Substitutions in a nanobody against a Bradyrhizobium RNA polymerase alpha domain protein

The target is an RNA polymerase alpha subunit C-terminal domain-containing protein from Bradyrhizobium.

Target sequence: MHVSSGFAQTIELPELSEDADLRILDLEIEKLEKSDTYPYGLTRNKLDKLREAGFATIGQLADATDAELLRIDTIGTKSLNRIKDVVYQAIWM

Starting nanobody, numbered sequentially along the chain: QVQLQESGGGLVQAGGSLRLSCAASGRTSDIWLVGWFRQAPGKEREFVAAVKWSSESSYNADSVKGRFTISRDNAKNTVSLQMNSLKPEDTAVYYCAAIVRSRGDGTYKKYWGQGTQVTVSS

The two are predicted to dock like this:
């Protein structure tokens, strides 16, 4: 699934360039929440489980290993893939 | 500063294979992620695959899952994209990109290569 340009516009980030620092990784994971303007985001319940497991920022979540995420109750392979899809699209696009 | 140079593109028949390489130079010790992107004429740039530099953990976009494999060789500071079972819709300019993590302040910088053309004929 591709989210062609929704995340940065949704959270009103400054225009990014090759020379600009990326501040997305410092944002709280709740910025990834599914909404009417960001329908590809993560559900609040999933974000709550990630927060409870100690993931506070998008950078920390992107840094997580598959094993770390799979240890979280209710996070199986489908949820893992969904989290990676949302996180990588937010970081790169 | 990180510089990225793609290689390995070319013309191939449908069903064929190609292996792209991305050579990284400069301050490569801080590379966190490397990814491949592609852009076909008249279309937006599309994510293809990414790999974490340190752990070799990787992710492939659904459109290429099972056909493309991203990998890295830390000894040569290179990342490769093995592309199998190629289709005409895979025709695009393929770009390598890297994210370098600054340790002191949590900022990240994104670097792009110049791109390499892949053309898949039917």
């Amino acid at each position: 699934m591709h989210v062609s340009s929704g995340f940065a516009q949704t959270i009103e980030l400054p225009e990014l360039s090759e020379d600009a620092d990326l501040r997305i990784l410092d944002l709280e994971i709740e910025k990834l929440e599914k909404s009417d303007t960001y329908p590809y985001g993560l559900t609040r319940n999933k974000l709550d489980k990630l927060r409870e497991a100690g993931f506070a920022t998008i950078g920390q979540l992107a840094d997580a290993t598959d094993a770390e995420l799979l240890r979280i109750d209710t996070i199986g392979t489908k949820s893992l893939n969904r989290i990676k899809d949302v996180v990588y699209q937010a970081i790169w696009m | 500063q990180v510089q990225l140079q793609e290689s390995g593109g070319g013309l191939v028949q449908a069903g064929g294979s190609l292996r792209l390489s991305c050579a990284a130079s400069g301050r490569t010790s801080d590379i966190w992620l490397v990814g491949w992107f592609r852009q076909a004429p008249g279309k937006e740039r599309e994510f293809v695959a990414a790999v974490k530099w340190s752990s070799e953990s990787s992710y492939n976009a659904d459109s290429v899952k099972g056909r493309f494999t991203i990998s890295r060789d830390n000894a040569k500071n290179t990342v490769s994209l093995q592309m199998n079972s190629l289709k005409p819709e895979d025709t695009a300019v393929y770009y390598c990109a890297a994210i370098v993590r600054s340790r002191g302040d949590g900022t990240y910088k994104k670097y792009w290569g110049q791109g390499t053309q892949v053309t898949v004929s039917s």

All structures and outcomes here are computed, and none has been verified by measurement.

The nanobody's K110, in CDR3, hydrogen-bonds to the backbone of the target's W92. Is K110R predicted to bind more strongly or more weakly than the starting design, our baseline? Neither; it binds equivalently. Arginine keeps the bond and adds packing on the target's L16, apparently to little effect. Lysine stays.

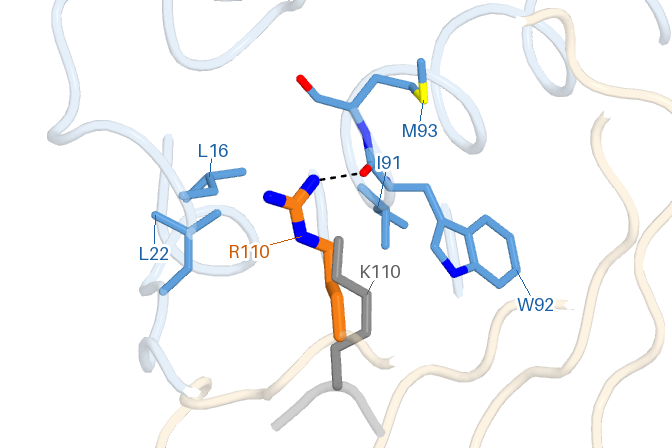
K110R near the target's L16 and W92, with the old side chain gray, the new one orange and target residues blue. In every panel, a dashed line is a polar contact in that particular model; the discussion ignores those that don't recur across predictions.

In CDR3, A97 packs on the target's W92, D105 grazes its R23 and D26, and Y108 rests on its L22 and L25, with a backbone bond to L22. Would A97G/D105N/Y108N hurt predicted binding? No, it holds steady. G97 only brushes W92, N105 grazes D26, and N108 keeps the leucine packing without the bond. Individual effects cannot be separated, and none is kept.

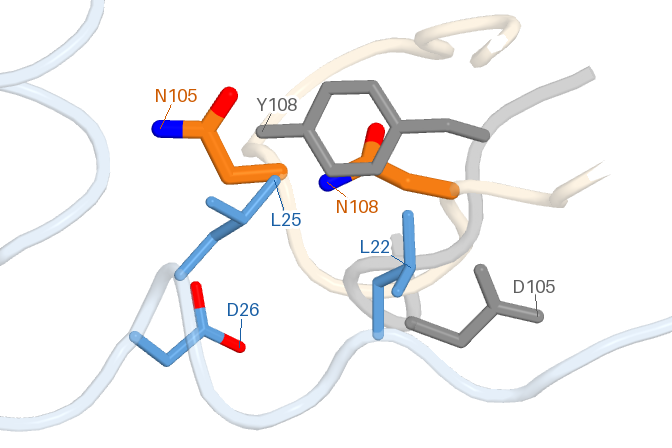
Y108N and D105N beside the target's L22, L25 and D26.

L33, in CDR1, packs on the target's W92. What does L33Q do to predicted affinity? It rises. Glutamine hydrogen-bonds to W92, while the nanobody's F47 and A50 gain packing on that ring and its F37 loses the target's M93. A polar partner probably suits the tryptophan's ring NH. Q33 joins the baseline.

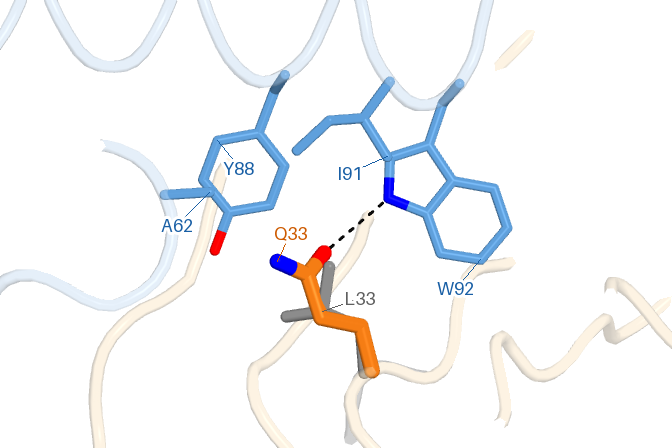
L33Q with the target's A62, Y88, I91 and W92.

Y108 lies against the target's L22 and L25. Is Y108W a stronger or a weaker binder in the model? A stronger one. Tryptophan keeps both contacts and hydrogen-bonds to the target's D26, while the nanobody's W112 gains a bond to the target's E18. The indole seems to suit a hydrophobic patch with an acidic edge, and it is carried forward.

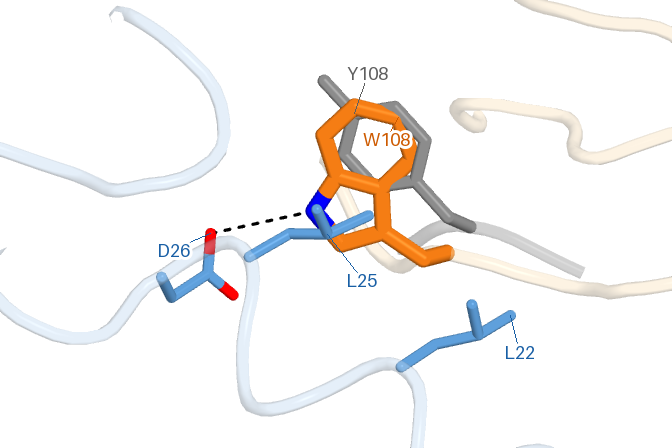
Y108W beside the target's L22, L25 and D26.

G35, in CDR1, only skims the target's W92. Would predicted binding suffer with G35S? Yes, it would. Serine packs on W92, but the nanobody's W112 loses its bond to the target's E18. Even a small side chain here may nudge the partners out of register, so glycine remains.

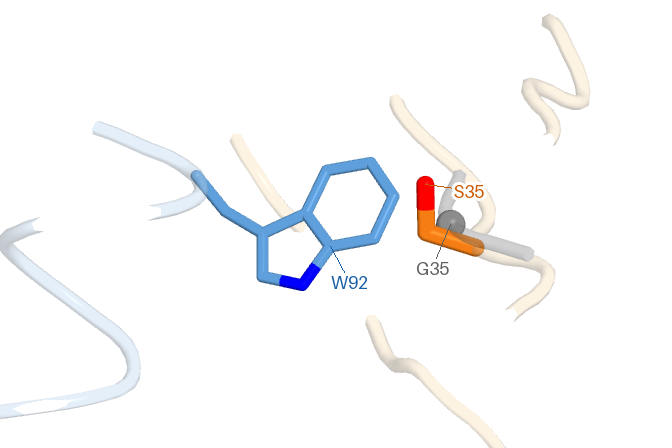
G35S next to the target's W92.

Q33 hydrogen-bonds to the target's W92. How does computed affinity respond to Q33A? It falls sharply, and the model cannot place the nanobody reliably. Alanine probably lacks both the reach of leucine and the polar tip of glutamine. Q33 stays.

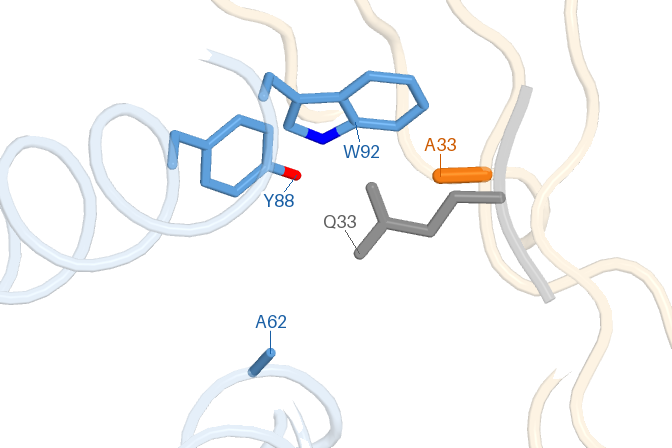
Q33A with the target's A62, Y88 and W92.

Y59, in CDR2, packs on the target's D85 and Y88 and hydrogen-bonds to D85. Should we expect a stronger or a weaker binder from Y59I? A much weaker one. Isoleucine packs on the target's K84, D85 and Y88 but makes no hydrogen bond. The site likely wants tyrosine's hydroxyl, its flat ring or both, and Y59 is retained.

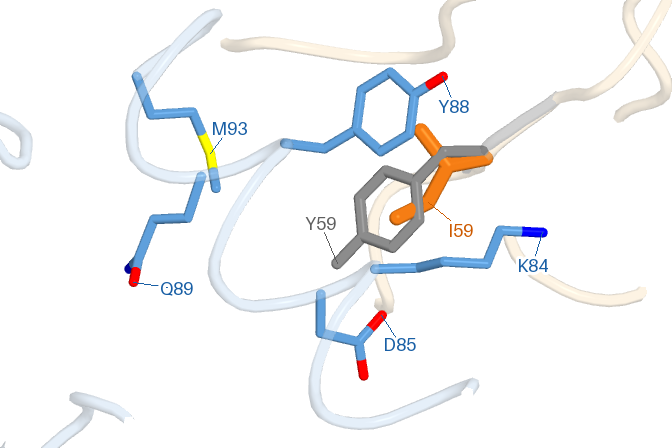
Y59I against the target's K84, D85 and Y88.

In the current baseline, K110 packs on the target's L22. Would K110R harm predicted binding now? No, it improves it. Arginine keeps L22 and adds a backbone hydrogen bond with the target's D19, and the nanobody's Y59 gains packing on the target's K84. Earlier substitutions have apparently changed this position's surroundings, so a once neutral swap is adopted.

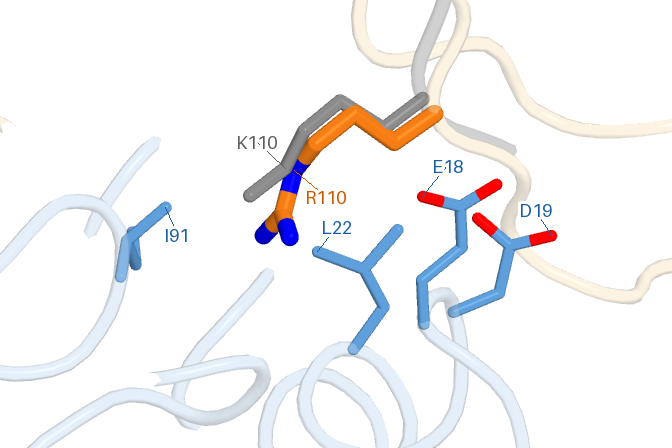
K110R near the target's E18, D19 and L22.

G35 lightly touches the target's W92, while in CDR3, R101 grazes its D26 and K109 its D19 and L22. What happens to predicted affinity with G35L/R101M/K109N? It drops steeply, with no dependable pose. Crowding at 35 would fit the serine result, but removing two positive charges near an acidic surface could matter too. All three are discarded.

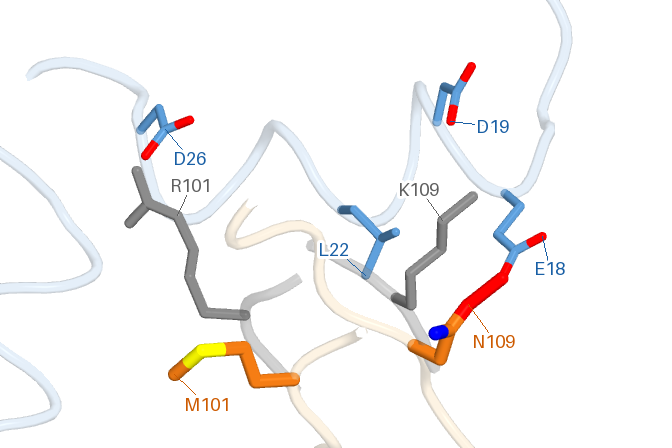
K109N and R101M with the target's E18, D19, L22 and D26.

R110 packs on the target's L22 and has a backbone bond with its D19. Is R110M modelled as stronger or weaker? Neither; the two are about equal. Methionine keeps the packing and loses the bond, which suggests that positive charge is dispensable here. The baseline keeps arginine.

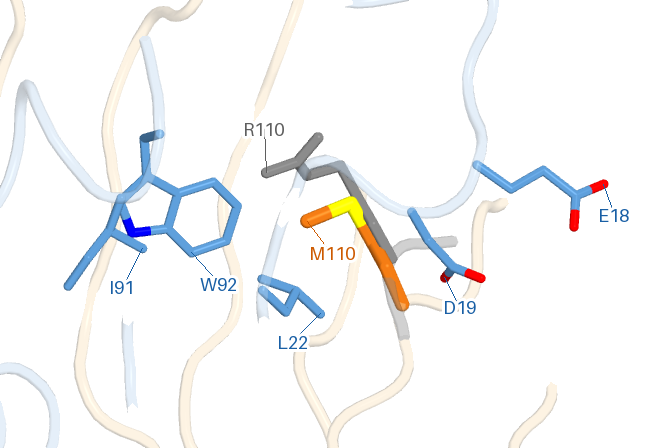
R110M beside the target's D19 and L22.

K52, in CDR2, hydrogen-bonds to the backbone of the target's A62, D63 and A64 and packs on D63. Would K52L cost predicted binding? No, binding actually improves. Leucine keeps only the packing. The nanobody's S58 gains a backbone bond with the target's K84, though its W32 leaves the target's I91 and its D62 comes close to the like-charged target D85. Perhaps lysine's bonds never repaid the cost of shedding water from its charge. L52 is kept.

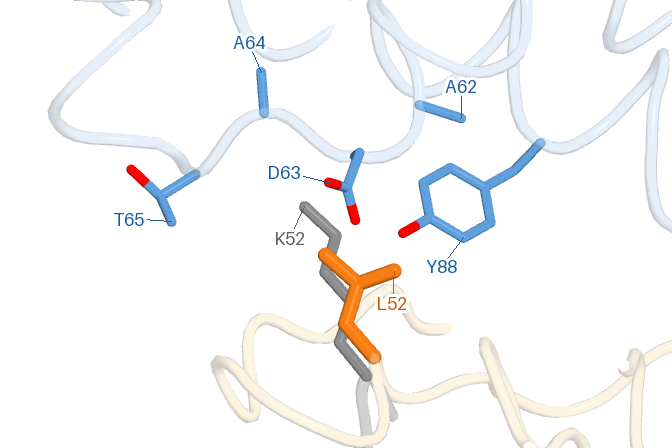
K52L with the target's A62, D63, A64 and T65.

W32, in CDR1, packs on the target's L25, A62 and D63 and hydrogen-bonds to D63. Where does W32L take predicted affinity? It holds steady. Leucine keeps only the A62 and D63 packing, but the nanobody's Q33 gains bonds to the target's Y88 and A62 backbone, and the like-charge encounter disappears. Gains and losses plausibly cancel, and W32 remains in the baseline.

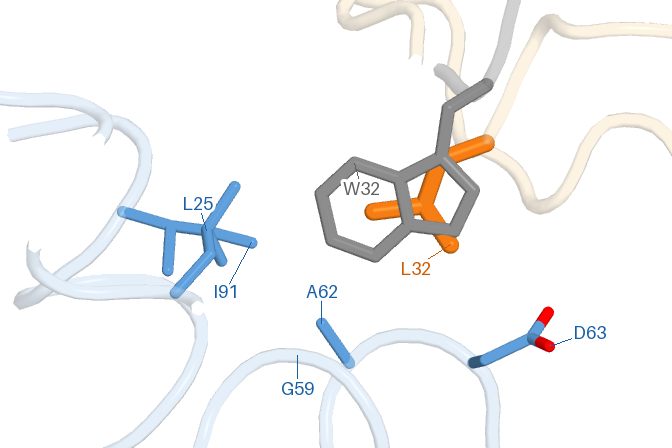
W32L near the target's L25, A62 and D63.

Q33 both packs on and hydrogen-bonds to the target's W92. Is Q33V expected to be stronger or weaker? Far weaker, with no trustworthy placement on the target. Valine is nonpolar like the original leucine but shorter and branched near the backbone, so reach and shape probably matter. Glutamine stays.

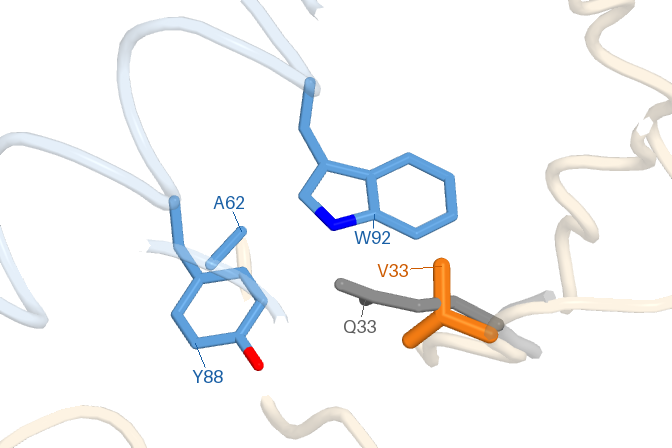
Q33V with the target's A62, Y88 and W92.

Return to W32, which covers the target's L25, A62 and D63. Would predicted binding suffer with W32Y? Yes, severely. The nanobody shifts, tyrosine hardly reaches A62 and D63, and W108 loses its bond to the target's D26. Since the smaller leucine is tolerated, fit seems to count more than size or aromaticity. Tyrosine is rejected.

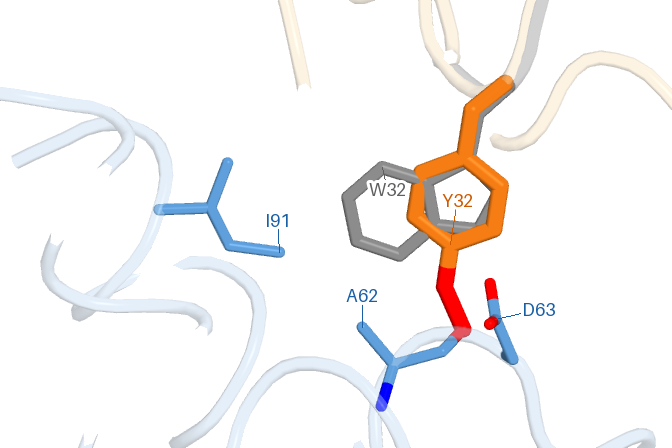
W32Y near the target's A62, D63 and I91, with the old binder laid onto the new pose.

V34, in CDR1, makes only glancing contact with the target's W92. How does V34P change computed affinity? It plunges, and no convincing pose emerges. So small a contact hardly explains this; proline may distort the backbone that positions the neighbouring Q33. Valine is retained.

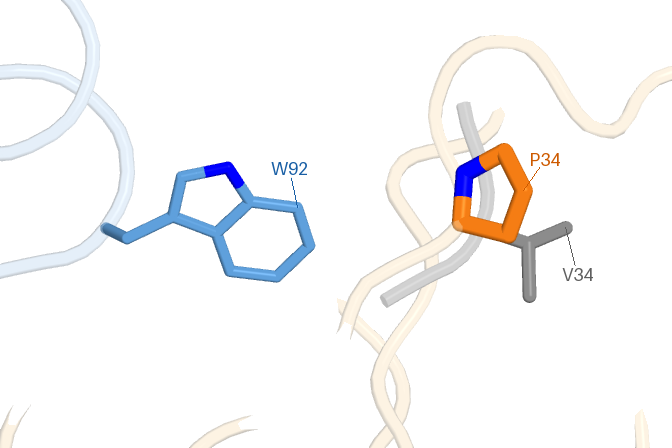
V34P next to the target's W92.

W32 still lies on the target's L25, A62 and D63, E56 in CDR2 has no lasting contact, and A97 brushes the target's W92. Is W32L/E56D/A97V predicted to be stronger or weaker? Stronger, and all three are adopted. L32 packs on A62 and D63, V97 packs on W92, and D56 has no steady partner. Q33 trades its packing on W92 for the target's Y88 and gains bonds to Y88 and the A62 backbone. W32L alone was neutral, so fuller packing by V97 is a plausible contributor, though it is not isolated.

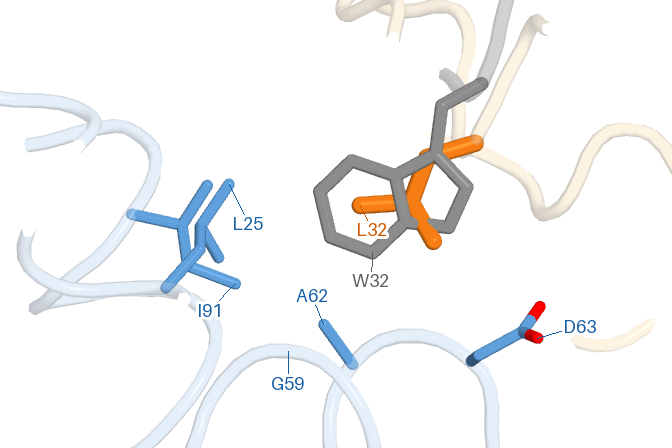
W32L with the target's L25, A62, D63 and I91.

Q33 now bonds to the target's A62, Y88 and W92, I99 in CDR3 packs on its L22 and W92, and R110 forms salt bridges with its D19 and D21. Would Q33W/I99V/R110Y damage predicted binding? Yes, badly, leaving no reliable pose. Losing glutamine's bonds is a likely cause, but the other two substitutions may share the blame. The baseline stands.

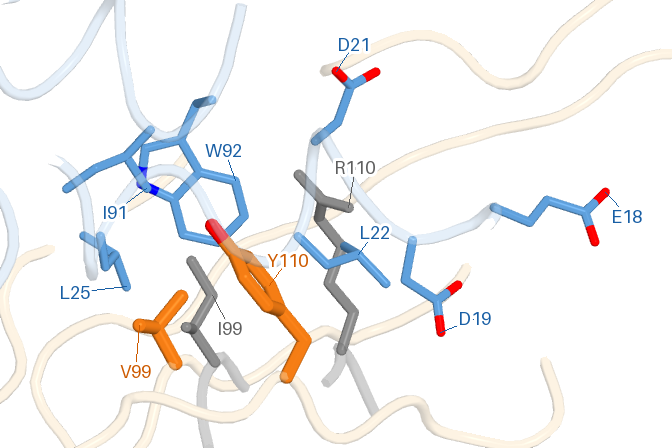
R110Y and I99V with the target's D19, D21, L22 and W92.

The best design carries W32L/L33Q/K52L/E56D/A97V/Y108W/K110R. It is predicted to bind far better than the start, with a confidently modelled interface.

Final sequence: QVQLQESGGGLVQAGGSLRLSCAASGRTSDILQVGWFRQAPGKEREFVAAVLWSSDSSYNADSVKGRFTISRDNAKNTVSLQMNSLKPEDTAVYYCVAIVRSRGDGTWKRYWGQGTQVTVSS

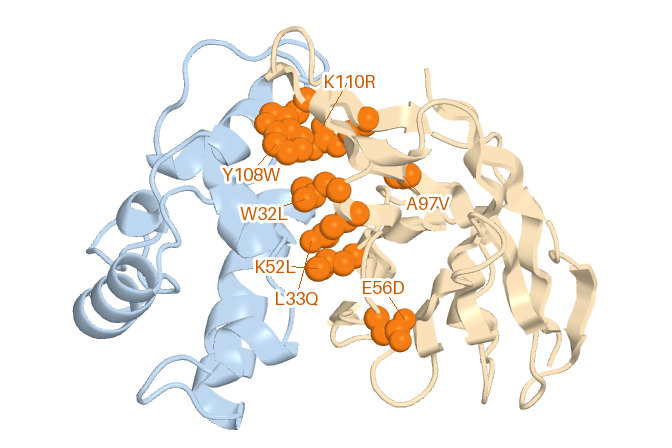
The final complex, with the target pale blue, the nanobody pale orange and side chains that differ from the start as orange spheres.

What, then, does this target want? The predictions favor surrounding its W92 with the nanobody's hydrophobic F37, F47, A50, V97 and I99, with glutamine at 33 bonding to that tryptophan, to Y88 and to the A62 backbone. They favor tyrosine at 59 against the target's D85 and Y88, and tryptophan at 108 across its L22, L25 and D26. Beside the target's D63, leucine suits position 52, and either leucine or tryptophan suits 32. At 110, arginine lies on the target's L22 and pairs with its D19 and D21, though methionine did as well when tried.

They disfavor short side chains at 33, tyrosine at 32, proline at 34, isoleucine at 59 and growth beyond glycine at 35. A substitution that looks neutral may still deserve another trial once other positions have changed.